User: What surface does this minibinder cover on its target, a YokE-like PH domain-containing protein from Actinomycetota?

Target: MEYDDGLIACASDELVIRRYSLLLRPRRIAYAEIRRVTKVQLRGLQKWRIWGGDVRHWFNFDARRPDKQVALVLDVGKHVKPTITPDDPQHVVDVLRRHGIEVSEPA

Starting binder: NELEKFKAWLAILEEALEELEENPDITKDTLKESFKVLEEQASEMGLEDEEIRSLFKEMKKANGNPPSKKKQFRKIVKVMIKKLKERIAELEAQ

The two are predicted to dock like this:
Amino acid sequence: MEYDDGLIACASDELVIRRYSLLLRPRRIAYAEIRRVTKVQLRGLQKWRIWGGDVRHWFNFDARRPDKQVALVLDVGKHVKPTITPDDPQHVVDVLRRHGIEVSEPA
Amino acid sequence: NELEKFKAWLAILEEALEELEENPDITKDTLKESFKVLEEQASEMGLEDEEIRSLFKEMKKANGNPPSKKKQFRKIVKVMIKKLKERIAELEAQ
Repeated sequence: MEYDDGLIACASDELVIRRYSLLLRPRRIAYAEIRRVTKVQLRGLQKWRIWGGDVRHWFNFDARRPDKQVALVLDVGKHVKPTITPDDPQHVVDVLRRHGIEVSEPA
Repeated sequence: NELEKFKAWLAILEEALEELEENPDITKDTLKESFKVLEEQASEMGLEDEEIRSLFKEMKKANGNPPSKKKQFRKIVKVMIKKLKERIAELEAQ
């Protein structure tokens, strides 16, 4: 396990997002399925979205999200993009980059 | 756009039905949390009608056992799926 903060884990071949689905099931995403990751600053009402999302972003359940500042938006080739707020976002970014995933900031 | 929003939510709800059937150990506390998200999203999607409001009202009354809560959750998700399919069909006919 290259990273694990209790909700977000970076395993050897996959990213694990705990408490993700509408029924709080984990989602496992192979690194090969991740096309791109965008690092964004949480703003306004998104900080209060403990779970779920809008048409573009789905957040896993995280009761501590209001205390978070940075999110990672995962492009997995589908309309809805999984969106996570790791306790240590830079550590997750470093792991993702080691697996060949482009991580960028919006222009 | 509104069509993409409805299609995304249709997929999420259909997946939820599959997970509900595949995971018999889902607790009533989990369902109560999921219900709160469903109610918020029904409002945001503009699906609030008398039928939807009645179903959510019934869900709030019940502090029943897990099988009863699962039946109620299944029912409201199926109704939301039906309404989303109707909205998608209307938009695609334009």

Expert: Mainly through its first two helices, it covers a hydrophobic patch formed by the target's Leu22, Leu23, Trp51 and Trp58, with polar contacts to Ser21, Arg25 and Arg49. All structures here are computer models, and the effects on binding are predicted from them, not measured.

User: What happens with the binder changes E4D, L13F and E19D?

Expert: Glu4 and Leu13 graze target Val55 and Leu22 respectively, while Glu19 hydrogen-bonds to target Ser21 and rests against Arg25. The mutant is predicted to bind worse than the start, which remains the current lead. No reliable pose emerges to explain why.

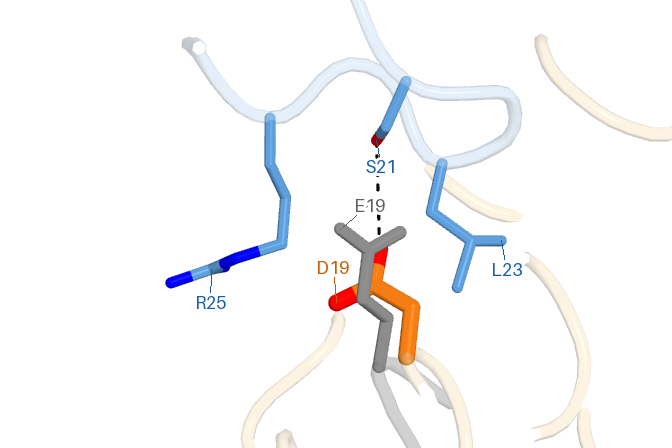
E19D beside target Ser21, Leu23 and Arg25, with the old side chain gray, the new one orange and target residues blue. Throughout, dashed lines are the polar contacts of just the one model drawn; some don't hold up in repeat predictions, and the text doesn't count them.

User: What about N23Y with E44R?

Expert: The loop residue Asn23 hydrogen-bonds to target Arg25, and Glu44 in helix 2 forms a salt bridge with target Arg49. This mutant comes out far ahead in the prediction and becomes the current lead. Tyr23 lies against Arg25, Arg44 hydrogen-bonds to the target's Gly53 backbone, and helix 1 gains contacts with target Val55 and His79. An aromatic ring plausibly suits arginine's flat guanidinium group, though neither change can be credited alone.

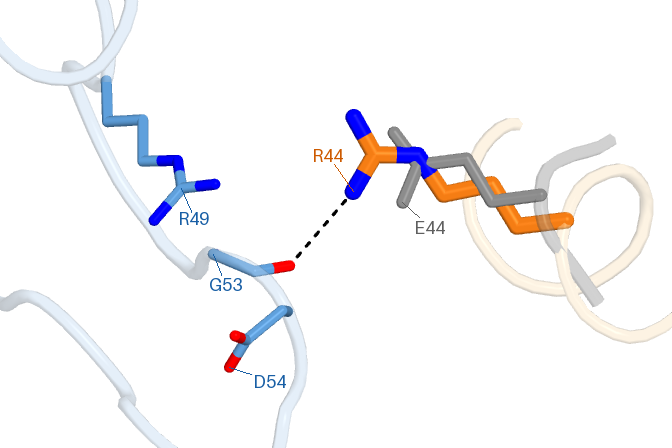
E44R near target Arg49, Gly53 and Asp54.

User: And E4Y with Q41V?

Expert: Glu4 hydrogen-bonds to target His79, and Gln41 to the target's Gly53 backbone. The pair is expected to reduce affinity sharply. Tyr4 bonds to target Arg56 instead, and Val41 meets target Trp51. Helix 1 loses contacts with target His79 and Val80, which may explain the cost.

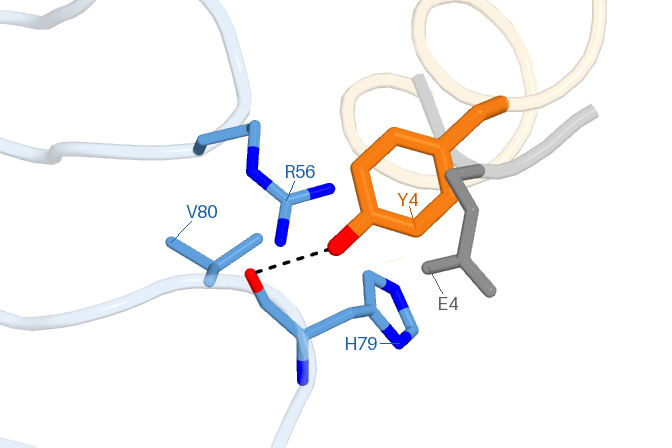
E4Y with target Arg56, His79 and Val80.

User: How do N1D and E19D fare?

Expert: Asn1 has no lasting partner, while Glu19 engages target Ser21 and Arg25. Together the changes are predicted to be beneficial, and both carry forward. Asp1 stays free, while Asp19 keeps both partners and adds target Leu23. The shorter acid may fit more snugly, suggesting that the earlier E19D mutant suffered from its other changes or its different background.

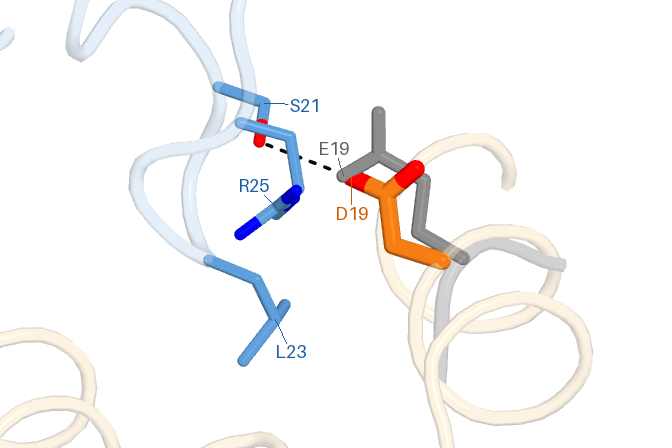
E19D beside target Ser21, Leu23 and Arg25.

User: What do D19L and Y23Q do?

Expert: Asp19 bonds to target Ser21 and touches Leu23, and both old residues contact target Arg25. The prediction puts this mutant far behind the current lead, with no dependable pose. Leucine's side chain cannot hydrogen-bond and glutamine lacks a ring, so either loss could matter.

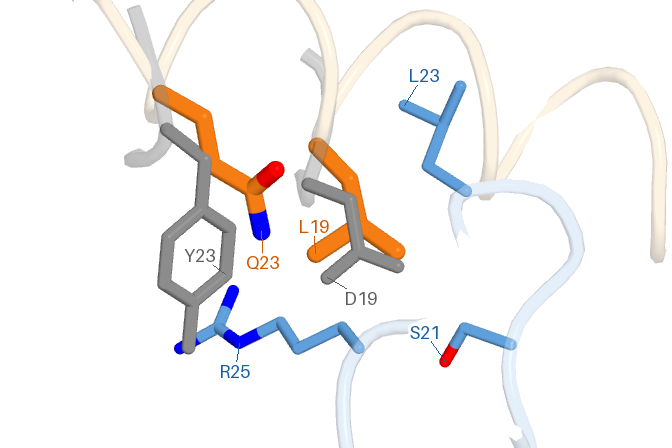
D19L and Y23Q near target Ser21, Leu23 and Arg25.

User: How about K5L with F73L?

Expert: Lys5 brushes target Val55 and Arg56, and Phe73 in helix 4 sits against target Leu22 and Leu23. These changes are expected to hurt badly. Leu5 remains peripheral, Leu73 hardly reaches Leu23, and binder Ile12 and Ile26 lose their contacts with those leucines. Phenylalanine's bulk probably supports this hydrophobic cluster.

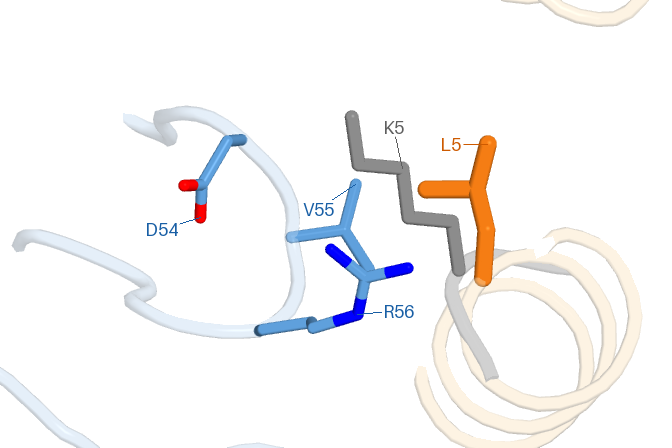
K5L beside target Asp54, Val55 and Arg56.

User: And K7A plus A11R?

Expert: In helix 1, Lys7 leans on target His79 and Ala11 skims target Val80. Predicted binding is much worse. The pose shifts, Ala7 loses contact, and Arg11 only grazes target Lys78 and Val80. Lost packing and a positive charge near Lys78 are both plausible causes.

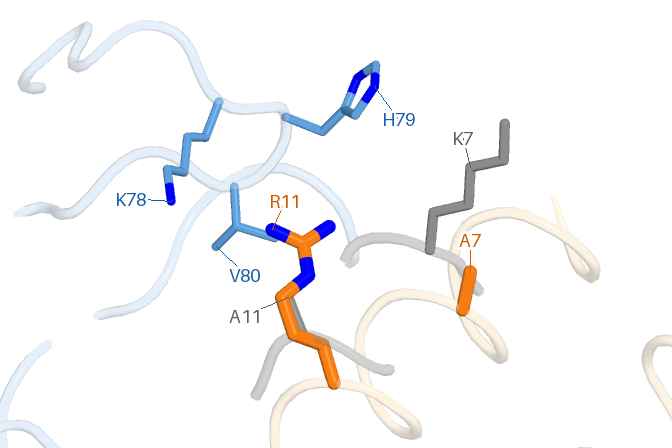
A11R and K7A with target Lys78, His79 and Val80.

User: What comes of K5N, S34A and R44I?

Expert: Lys5 lightly touches target Val55 and Arg56. Ser34 and Arg44 hydrogen-bond to the target backbone at Leu22 and Gly53 respectively. The combination is predicted to be strongly deleterious. Asn5 stays marginal, Ala34 touches Leu22 without the bond, and Ile44 disengages. Binder Gln41 also releases Gly53, so losing that anchorage may contribute.

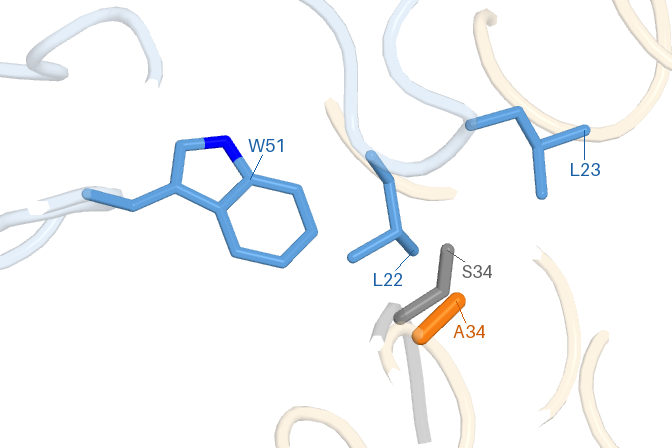
S34A near target Leu22, Leu23 and Trp51.

User: What about E4A with D19Q?

Expert: Glu4 contacts target Arg56 and bonds to His79, while Asp19 engages target Ser21, Leu23 and Arg25. A large drop in affinity is expected. Ala4 makes no stable contact, and Gln19 keeps Ser21 and Arg25 but loses Leu23. Removing two acids near target arginines probably weakens electrostatic attraction.

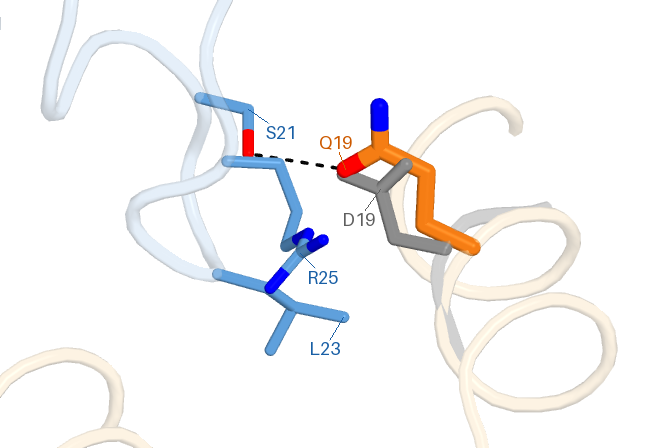
D19Q beside target Ser21, Leu23 and Arg25.

User: And A8T with R44Q?

Expert: Ala8 nestles against target Val55, Arg56 and His79. Arg44 bonds to target Gly53 but lies near the like-charged Arg49. This pair is predicted to be neutral, so the current lead stays. Thr8 hydrogen-bonds to His79 and the Val55 backbone, while Gln44 loses contact. The gains and losses may cancel.

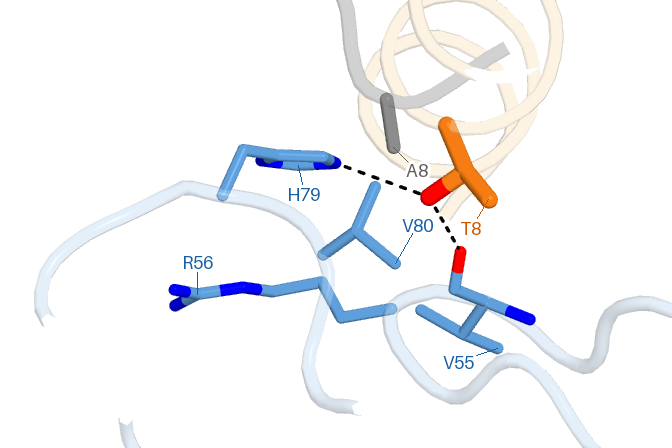
A8T among target Val55, Arg56, His79 and Val80.

User: How do Y23F and Q41M compare?

Expert: Tyr23 rests on target Arg25, and Gln41 bonds to the target's Gly53 backbone. The mutant comes out behind in the prediction. Phe23 still meets Arg25, whereas Met41 finds no steady partner, making the lost hydrogen bond the likelier cause.

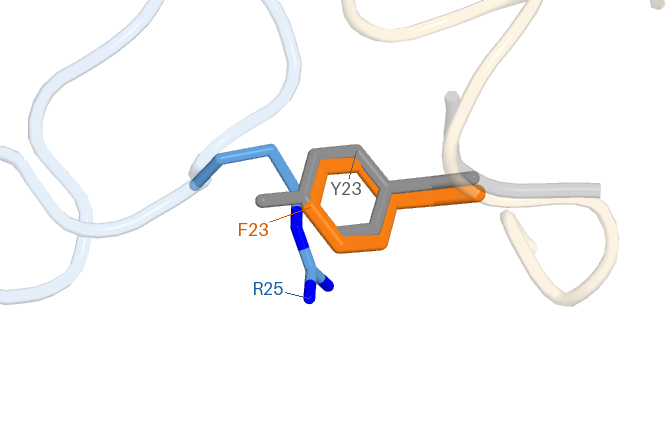
Y23F next to target Arg25.

User: What happens with S34L and M45Y?

Expert: In helix 2, Ser34 touches target Leu22 and bonds to its backbone, while Met45 contacts target Val55. The mutant is predicted to bind far worse. Its placement is uncertain, so crowding by the larger side chains is only a guess.

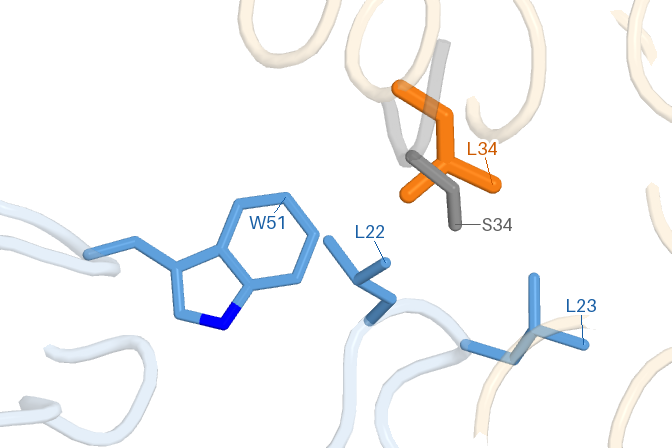
S34L near target Leu22, Leu23 and Trp51.

User: And E33W with R44K?

Expert: Glu33 just reaches target Trp51, and Arg44 bonds to the target's Gly53 backbone. These changes are expected to hurt considerably. Trp33 gains packing against target Trp51 and Phe61, but Lys44 loses the bond while remaining near target Arg49. Repulsion without a compensating bond may outweigh the added packing.

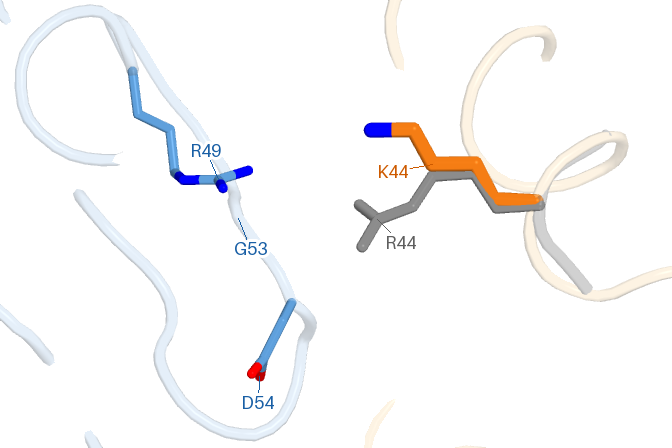
R44K with target Arg49, Gly53 and Asp54.

User: What about A11E, T30E and S34A?

Expert: Ala11 skims target Val80, Thr30 lies against target Leu23 and Leu24, and Ser34 bonds to the target's Leu22 backbone. The trio is expected to enhance affinity, and this mutant becomes the current lead. Glu11 lies along target Lys78 and hydrogen-bonds to the backbone of His79 and Val80. Glu30 forms a salt bridge with target Arg25, and Ala34 still touches Leu22. The new acids probably suit these basic loops, though their effects are not separated.

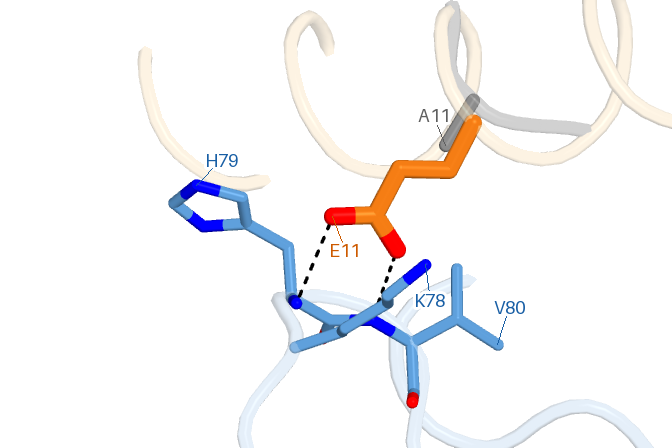
A11E beside target Lys78, His79 and Val80.

User: How do D25E and E30H fare?

Expert: Asp25, in the binder's loop, and Glu30 both form salt bridges with target Arg25. The mutant falls far behind in the prediction. Glu25 loses contact, and His30 merely brushes target Leu23 and Leu24. Losing both bridges is the likely reason, and charge alone seems insufficient at position 25.

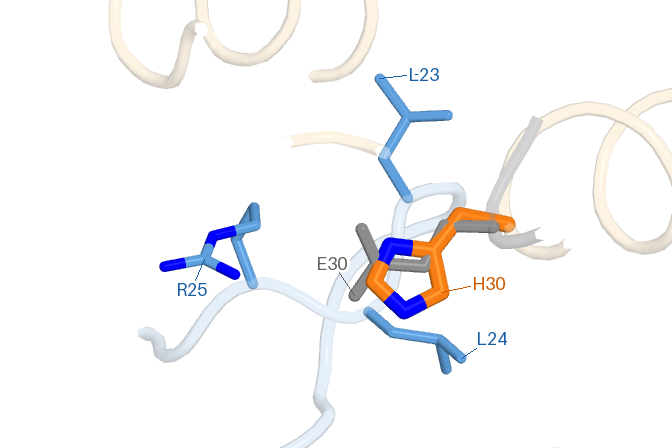
E30H near target Leu23, Leu24 and Arg25.

User: And E11Y with I26E?

Expert: Glu11 bonds to the target backbone at His79 and Val80, and Ile26 covers target Leu23. The pair is predicted to be highly deleterious, and no trustworthy pose results. Tyrosine presumably cannot reproduce the carboxylate's bonds, and glutamate would be a poor partner for leucine.

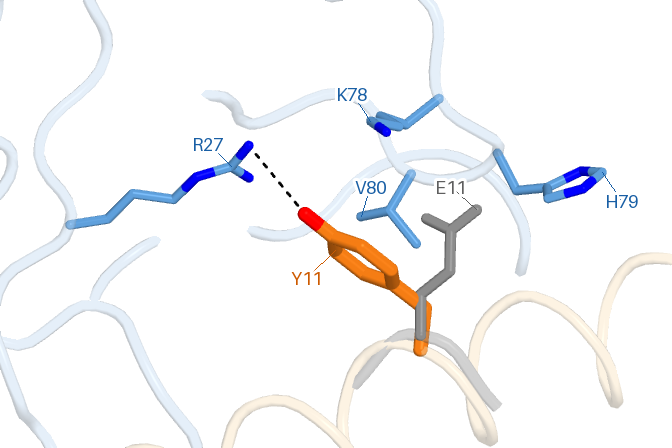
E11Y with target Arg27, Lys78, His79 and Val80.

User: Which design is best overall, and what does this target want?

Expert: The best carries N1D, A11E, E19D, N23Y, T30E, S34A and E44R, and is predicted to bind far better than the start.

Final binder: DELEKFKAWLEILEEALEDLEEYPDITKDELKEAFKVLEEQASRMGLEDEEIRSLFKEMKKANGNPPSKKKQFRKIVKVMIKKLKERIAELEAQ

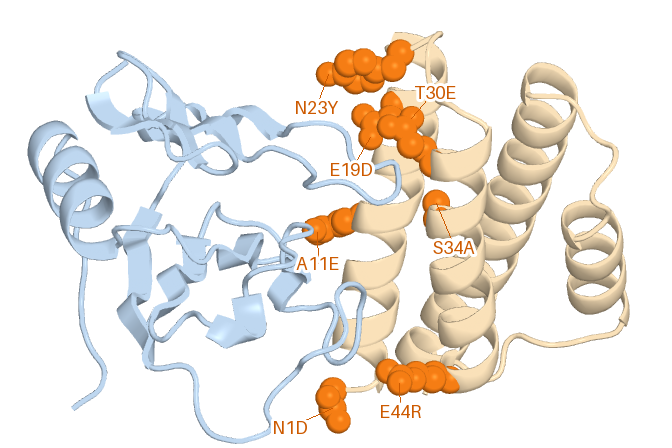
The final complex, with the target pale blue, the binder pale orange and side chains that differ from the start as orange spheres.

The predictions favor a hydrophobic center with an acidic rim. Binder Trp9, Ile12, Ala16, Leu20, Ile26, Val37, Leu38 and Phe73 cover target Leu22, Leu23, Trp51 and Trp58, alongside a small residue at binder position 34.

At the rim, binder Asp19, Asp25, Glu30 and an aromatic ring at position 23 surround target Arg25. Binder Glu4, Lys7 and Glu11 hold the target's His79 loop. Binder Gln41 and Arg44 appear worth keeping, although their bonds to target Gly53 are not among the final contacts.

Because the changes come in groups, lessons about single positions remain inferences. Still, the predictions argue against removing the rim's acids, shrinking or charging the hydrophobic center, adding bulk at position 34, or placing a positive charge at position 11.